Side-chain replacements in a minibinder against a Streptomyces lectin domain

The target is a ricin-type beta-trefoil lectin domain protein from Streptomyces.

Target sequence: MKLFNKTTSTIATGAMALALGFTAFGPTQPASASWPLIWHLKSATTGKCLQWNGVGKNVTFANCQKKYSQYWAAEGTKVASLANQLGGWCLSAPTRSEKAPLGTTCDKATVITMNDKRLNHTTYMSAPGKYFKTVSGKPLCGKRTSNTKYMQWKLTP

Starting binder sequence: MLDDFQLSLLKHALRWARRNSGKPVEITVEELKLQFKLWGNSVSDEEAAALIAKLEKEVDEDE

Computed backbone of the complex, before any changes:
Amino acid sequence: MKLFNKTTSTIATGAMALALGFTAFGPTQPASASWPLIWHLKSATTGKCLQWNGVGKNVTFANCQKKYSQYWAAEGTKVASLANQLGGWCLSAPTRSEKAPLGTTCDKATVITMNDKRLNHTTYMSAPGKYFKTVSGKPLCGKRTSNTKYMQWKLTP
Amino acid sequence: MLDDFQLSLLKHALRWARRNSGKPVEITVEELKLQFKLWGNSVSDEEAAALIAKLEKEVDEDE
């Protein structure tokens, strides 16, 4: 019996070519990395800044000062500390809820989401399943607060 | 203009961005002017370009 599978192979080849073409036409030339803005992370309620204190150490509030350990910048989906000029130190949520944020190496740090990255605007910071918040004058990560002002932060000078 | 700490912080950020991105890092005049504005400073386009060149040279020399 006559085989019309040759048209089927052409269609299959076209489908494979289209799929390969989409992947081949996917990403354009990668853009160069851009300069990240550098900011303090300030609590809206205490007016204090988050401070890096070392890998494996709690991140704490301190009076806002011009010092490397209080400046941060976005690194992809993470928040890097400028305390390390070689990079690789990041803010992280703790594993257990209702604990202080931690300094970690960036490969181990949690993803941090901010709903507004505009400078001097109120933002909310979260990690999977946890909100960054101020409790009794200290930074914690855990459940939402009923008064949302304790979950409010600003990216400031 | 910027104090020594602010200049050092920009240099730290450039080193960090270059080492972590795996890509060339370009500082535009517009990006630097935004950081200046955040710090309550202004800078001309010419001054910004000169500072970018200085920062890139210093980071290259440190590596």

All structures and changes in binding described here are computed, not measured.

Provided valine stands in place of the binder's Ala13, the hold on the target is predicted to stay about the same. Alanine, in the first helix, rests against target Ile38. The candidate cannot be placed reliably, so valine's contacts are unknown, and the starting sequence remains the working design.

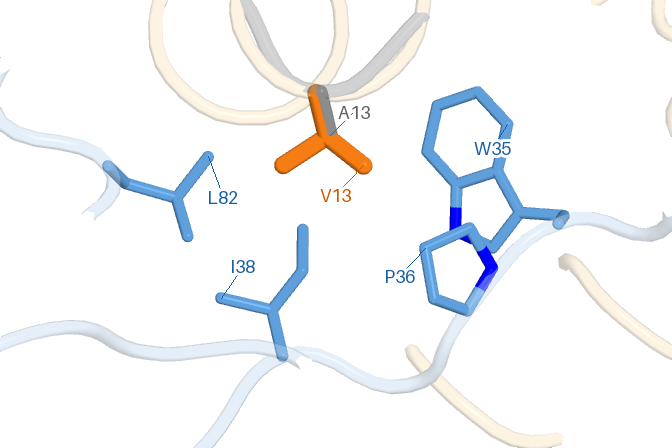
Valine (orange) in place of Ala13 (gray), overlaid on the earlier pose, with target Trp35, Pro36, Ile38 and Leu82 (blue). In every panel, a dashed line is a polar contact in that particular model; the text follows the consensus of the predictions, so the two can differ.

The candidate with arginine in place of Leu9 is predicted to bind worse than the working design. This first-helix leucine lies among target Ile38, Tyr68, Tyr71 and Leu82. Arginine's position is uncertain, but a charge probably suits this largely hydrophobic patch poorly.

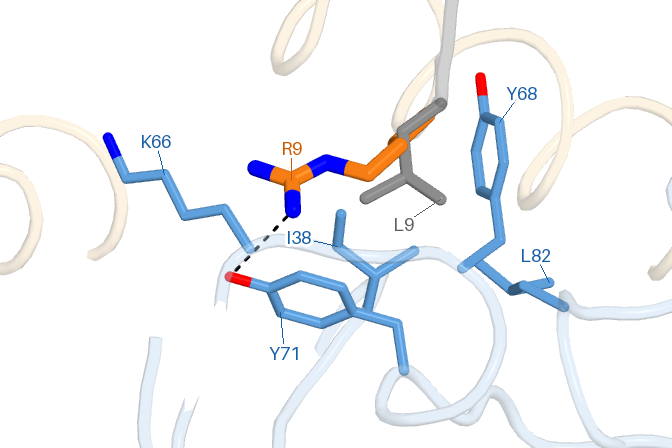
Arginine in place of Leu9, with target Ile38, Lys66, Tyr68, Tyr71 and Leu82.

Should serine be adopted in place of Leu9, the target is expected to be held more weakly. Again no dependable pose emerges. With both a long charged residue and a small polar one disfavored, the site appears to need nonpolar bulk, and leucine stays.

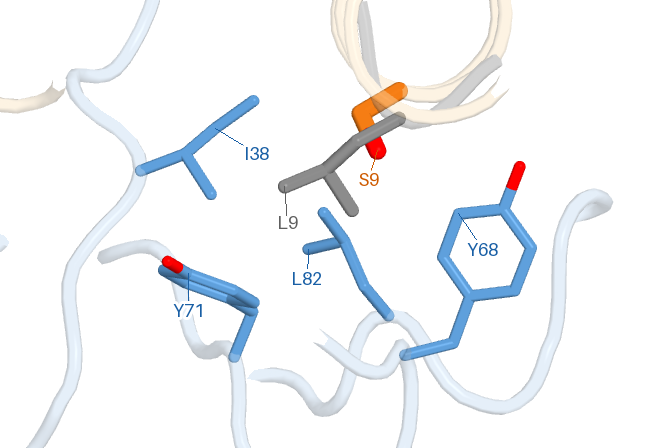
Serine in place of Leu9, with target Ile38, Tyr68, Tyr71 and Leu82.

If aspartate goes in place of Gln35, the working design is predicted to remain the better binder. From the second helix, glutamine touches target Ile38 and hydrogen-bonds to its backbone. Aspartate is shorter and charged and may be unable to keep that bond, although the model is too uncertain to show this.

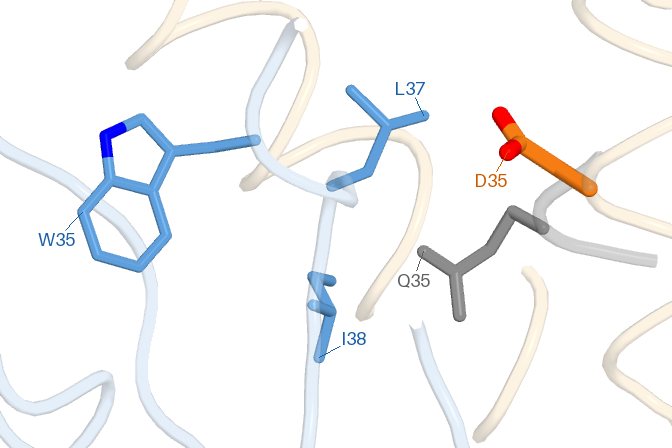
Aspartate in place of binder Gln35, with target Trp35, Leu37 and Ile38.

Asparagine in place of Ser8 gives a far better predicted binder. Both side chains hydrogen-bond to target Tyr68, but the larger asparagine also packs against it. Farther along the first helix, His12 and Arg15 gain hydrogen bonds to the backbones of target Leu82 and Gln85, respectively, and binder Trp16 reaches target Lys78. The benefit may therefore reflect better seating of the whole helix. This candidate becomes the working design.

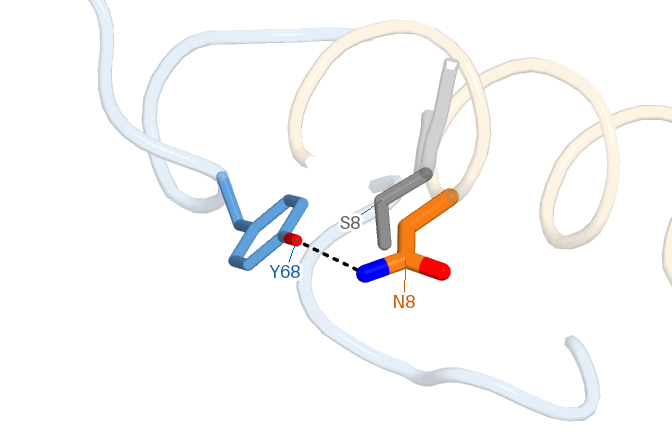
Asparagine in place of Ser8, with target Tyr68.

In the candidate with leucine in place of Phe5, the modelled interaction is strengthened. Near the start of the first helix, leucine meets target Lys66, Lys67, Tyr68 and Tyr71, just as phenylalanine does, while binder Gln6 gains contact with target Lys66. The smaller side chain may let this end of the helix settle more closely. The replacement is carried forward.

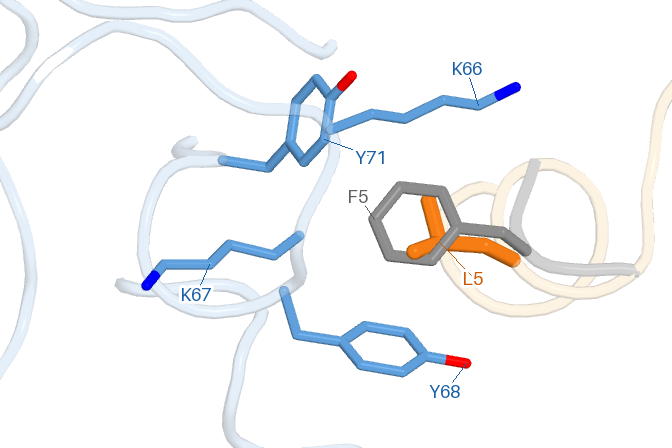
Leucine in place of Phe5, with target Lys66, Lys67, Tyr68 and Tyr71.

With tyrosine in place of Pro24, the binder's hold is predicted to loosen greatly. Proline, in the loop after the first helix, shares a main-chain hydrogen bond with target Ala33, whereas tyrosine finds no lasting partner. Binder Trp16 and Asn20 also lose their respective hydrogen bonds to target Ala73 and Glu75. Proline's rigidity plausibly shapes the loop, and it is retained.

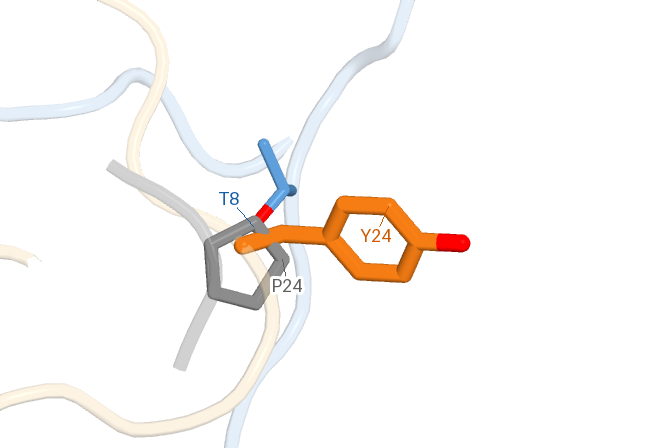
Tyrosine in place of Pro24, with the earlier binder overlaid on the new pose and target Thr8 drawn.

Against this target, the candidate with methionine in place of Trp16 is computed to be a far worse binder. The first-helix tryptophan hydrogen-bonds to the backbone of target Ala73 and lies against Glu75, Lys78, Ala80, Gly87, Cys90 and Cys106. Methionine covers a partly different patch and cannot donate that bond, and binder Asn20 and Ser21 lose hydrogen bonds to target Glu75. Hydrophobicity alone seems insufficient, and tryptophan stays.

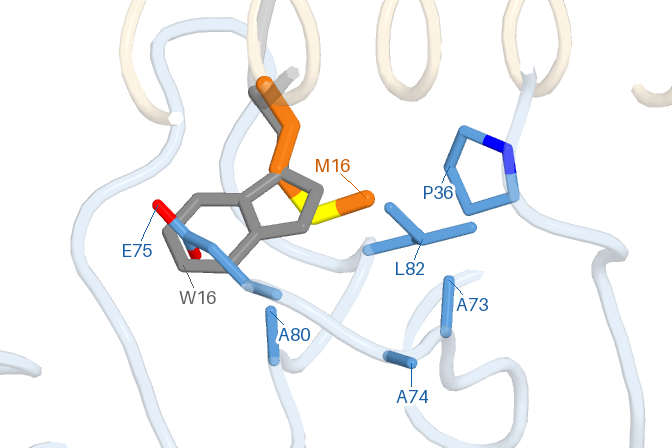
Methionine in place of Trp16, with the earlier binder overlaid on the new pose, near target Pro36, Ala73, Glu75, Ala80 and Leu82.

Should glutamine be used in place of Arg19, the predicted hold on the target weakens. Arginine, late in the first helix, lies against target Leu86. Glutamine trades this packing for a hydrogen bond to the same residue's backbone, and binder Trp16 loses its bond to target Ala73. Arginine's long nonpolar stem may suit the leucine better, and the replacement is dropped.

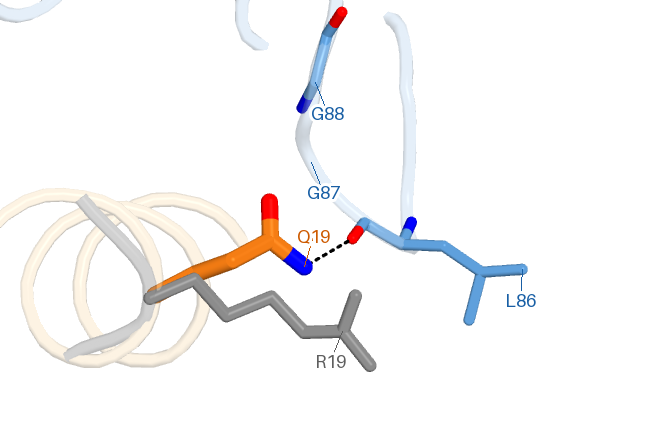
Glutamine in place of Arg19, with target Leu86, Gly87 and Gly88.

If isoleucine is put in place of Trp16, the working design is expected to remain much the better binder. Of tryptophan's broad footprint, isoleucine keeps only target Glu75, and binder Asn20 again loses its hydrogen bonds to that residue. A short branched side chain apparently cannot stand in for the flat indole ring.

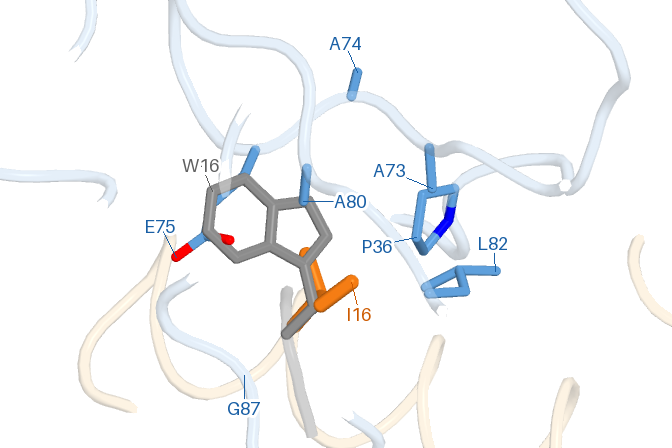
Isoleucine in place of Trp16, with target Pro36, Ala73, Glu75, Ala80, Leu82 and Gly87.

Serine in place of Glu26 leaves predicted binding on par with the working design. This loop position gives up a main-chain hydrogen bond to target Ala33 and only grazes target Trp35. Binder Trp16 loses its bond to target Ala73 and exchanges target Cys90 and Cys106 for Pro36 and Ala74. The contacts do not clearly explain why these losses are tolerated. Glutamate is kept.

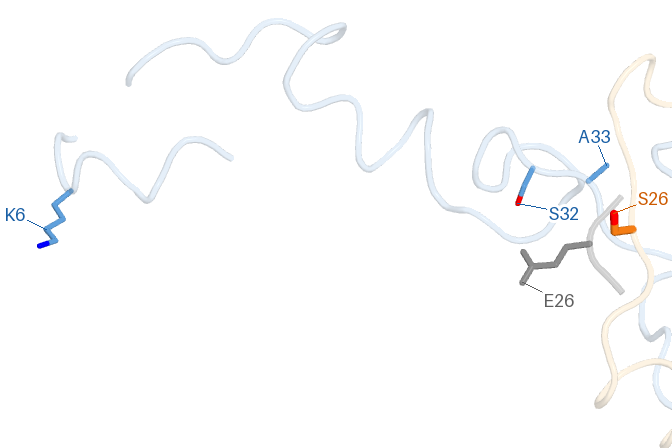
Serine in place of Glu26, with target Lys6, Ser32 and Ala33.

In the candidate with alanine in place of Leu38 and asparagine in place of Glu56, the computed interaction is stronger. In the second helix, leucine touches target Leu119 and Pro157, while alanine touches only Pro157. Position 56, in the third helix, has no persistent target contact in either form. These contacts do not account for the gain, and neither replacement can be credited alone. Both enter the working design.

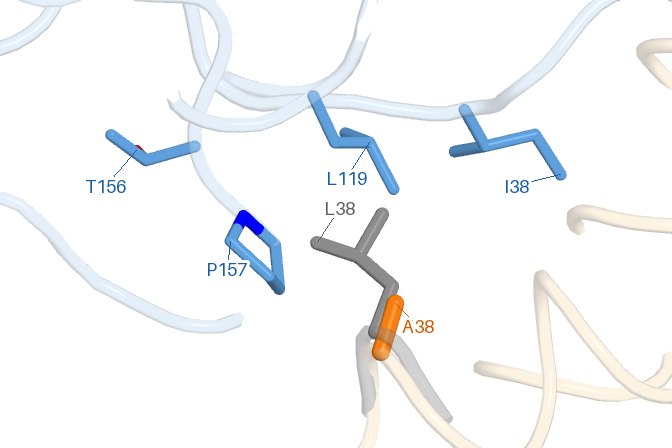
Alanine in place of binder Leu38, with target Ile38, Leu119, Thr156 and Pro157.

Provided glutamate stands in place of Ala17, the hold is predicted to loosen sharply. Both residues reach target Pro36 from the first helix, but glutamate also brings its negative charge against target Glu75. Binder Lys23, Pro24 and Val25 lose contacts with target Ser32 and Ala33. Charge repulsion is a likely cause, perhaps with crowding, and alanine stays.

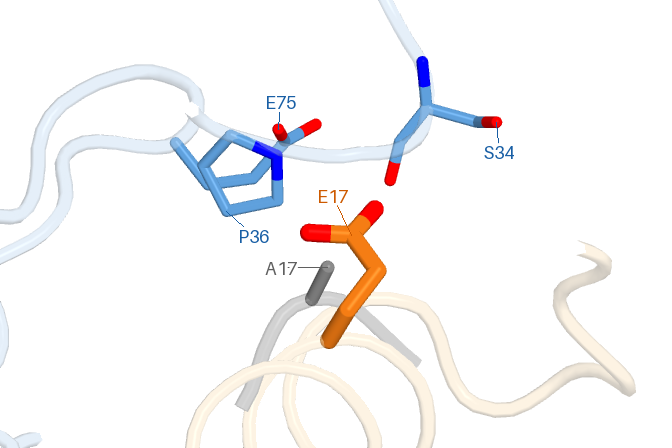
Glutamate in place of Ala17, with target Ser34, Pro36 and Glu75.

Tried on the updated working design, methionine in place of Trp16 again makes a far worse predicted binder. The hydrogen bond to target Ala73 disappears, along with packing against target Lys78, Gly87, Cys90 and Cys106, and binder Asn20 loses its bond to the backbone of target Glu75. This suggests that tryptophan, which is retained, also helps position its neighbors.

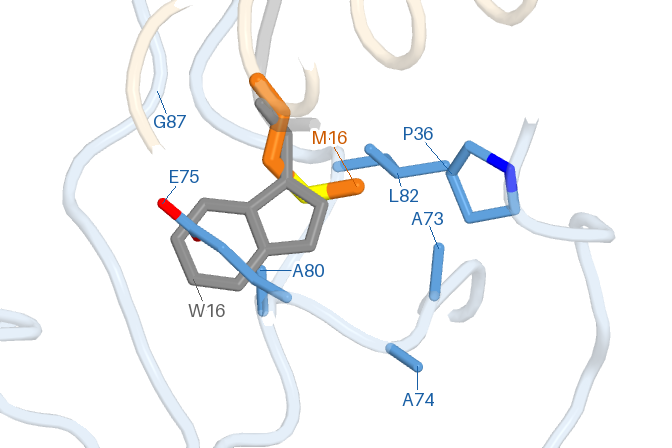
Methionine in place of Trp16, with target Pro36, Ala73, Glu75, Ala80, Leu82 and Gly87.

Should alanine be adopted in place of Val25, the target is expected to be held less tightly. The loop valine rests on target Ala33, which alanine scarcely reaches. Binder Lys23 parts from target Ser32, and binder Pro24 loses its main-chain bond to target Ala33. Valine's bulk may steady the loop, and it is kept.

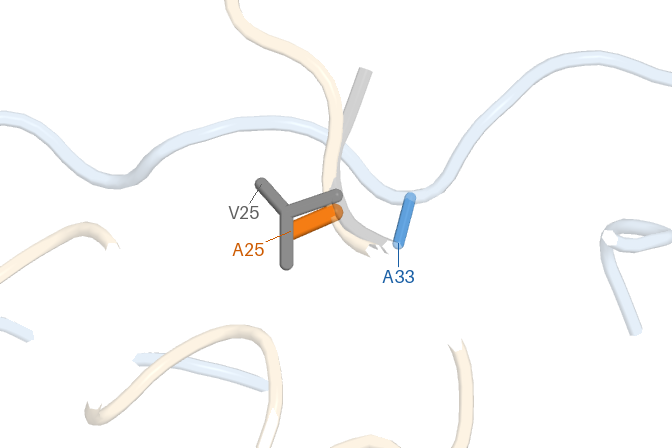
Alanine in place of Val25, with the earlier binder overlaid on the new pose, beside target Ala33.

If arginine goes in place of Asn20, the working design is predicted to stay far ahead. Near the end of the first helix, arginine preserves asparagine's bond to the backbone of target Glu75 and its packing against Glu75 and Lys78, and adds a hydrogen bond to target Thr77. These local contacts do not explain the drop. Binder Pro24 does lose its bond to target Ala33, so the longer side chain may displace the adjoining loop.

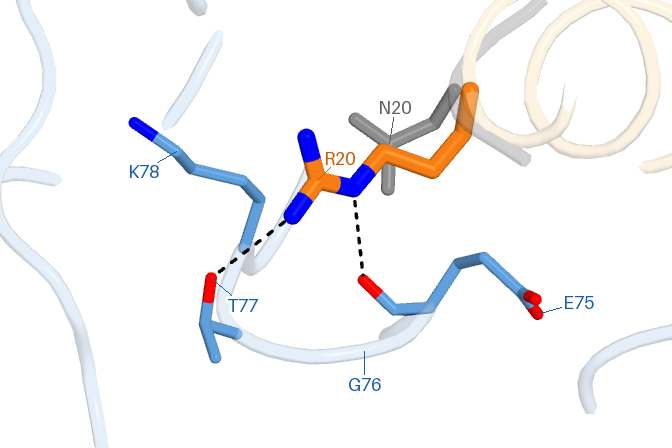
Arginine in place of Asn20, with target Glu75, Gly76, Thr77 and Lys78.

Glutamate in place of Ala17, together with alanine in place of Asp60, gives a far poorer predicted binder. Position 60, in the third helix, has no stable target contact before or after. Glutamate again approaches target Glu75, and binder Lys23 and Pro24 lose contacts with target Ser32 and Ala33. Since glutamate alone behaves similarly, it probably drives the loss. Neither replacement is kept.

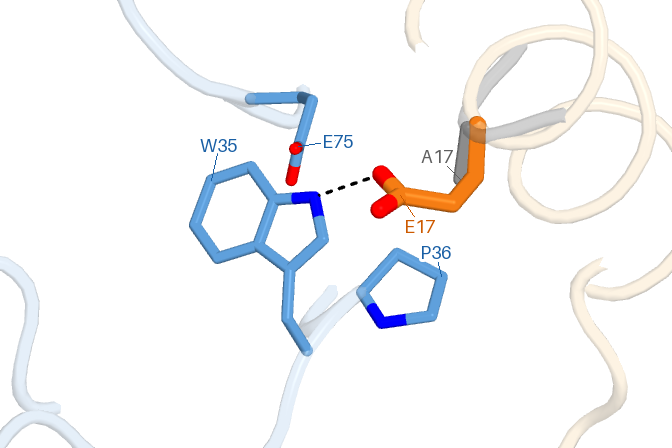
Glutamate in place of Ala17, with target Trp35, Pro36 and Glu75.

The best design overall carries leucine in place of Phe5, asparagine in place of Ser8, alanine in place of Leu38 and asparagine in place of Glu56. It is predicted to bind far better than the starting design, and its interface is modelled with confidence.

Final binder sequence: MLDDLQLNLLKHALRWARRNSGKPVEITVEELKLQFKAWGNSVSDEEAAALIAKLNKEVDEDE

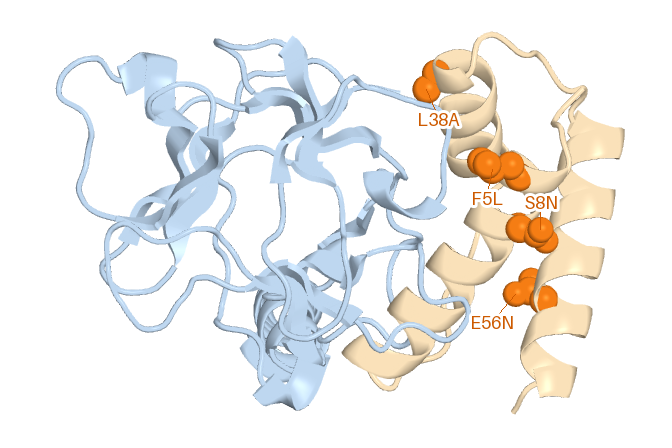
The final complex, with the target pale blue, the binder pale orange and the side chains that differ from the start as orange spheres.

The predictions favor a binder whose first helix carries most of the interface. It presents leucine at positions 5 and 9 to the surface around target Tyr68 and Tyr71, and asparagine at 8 to both bond with and pack against target Tyr68. Tryptophan at 16 supplies a broad ring and a hydrogen-bond donor, supported by a small alanine at 17, arginine at 19 against target Leu86, and a compact asparagine at 20 bonded to the backbone of target Glu75. Beyond the helix, the models prefer Pro24 and Val25 holding the binder's loop against target Ala33, and binder Gln35 reaching the backbone of target Ile38. Binder position 26 tolerates serine, and alanine at 38 is favored when paired with asparagine at 56. The predictions argue against charged or small polar residues at 9, methionine or isoleucine at 16, a negative charge at 17 beside target Glu75, glutamine at 19, arginine at 20, tyrosine at 24, alanine at 25 and aspartate at 35.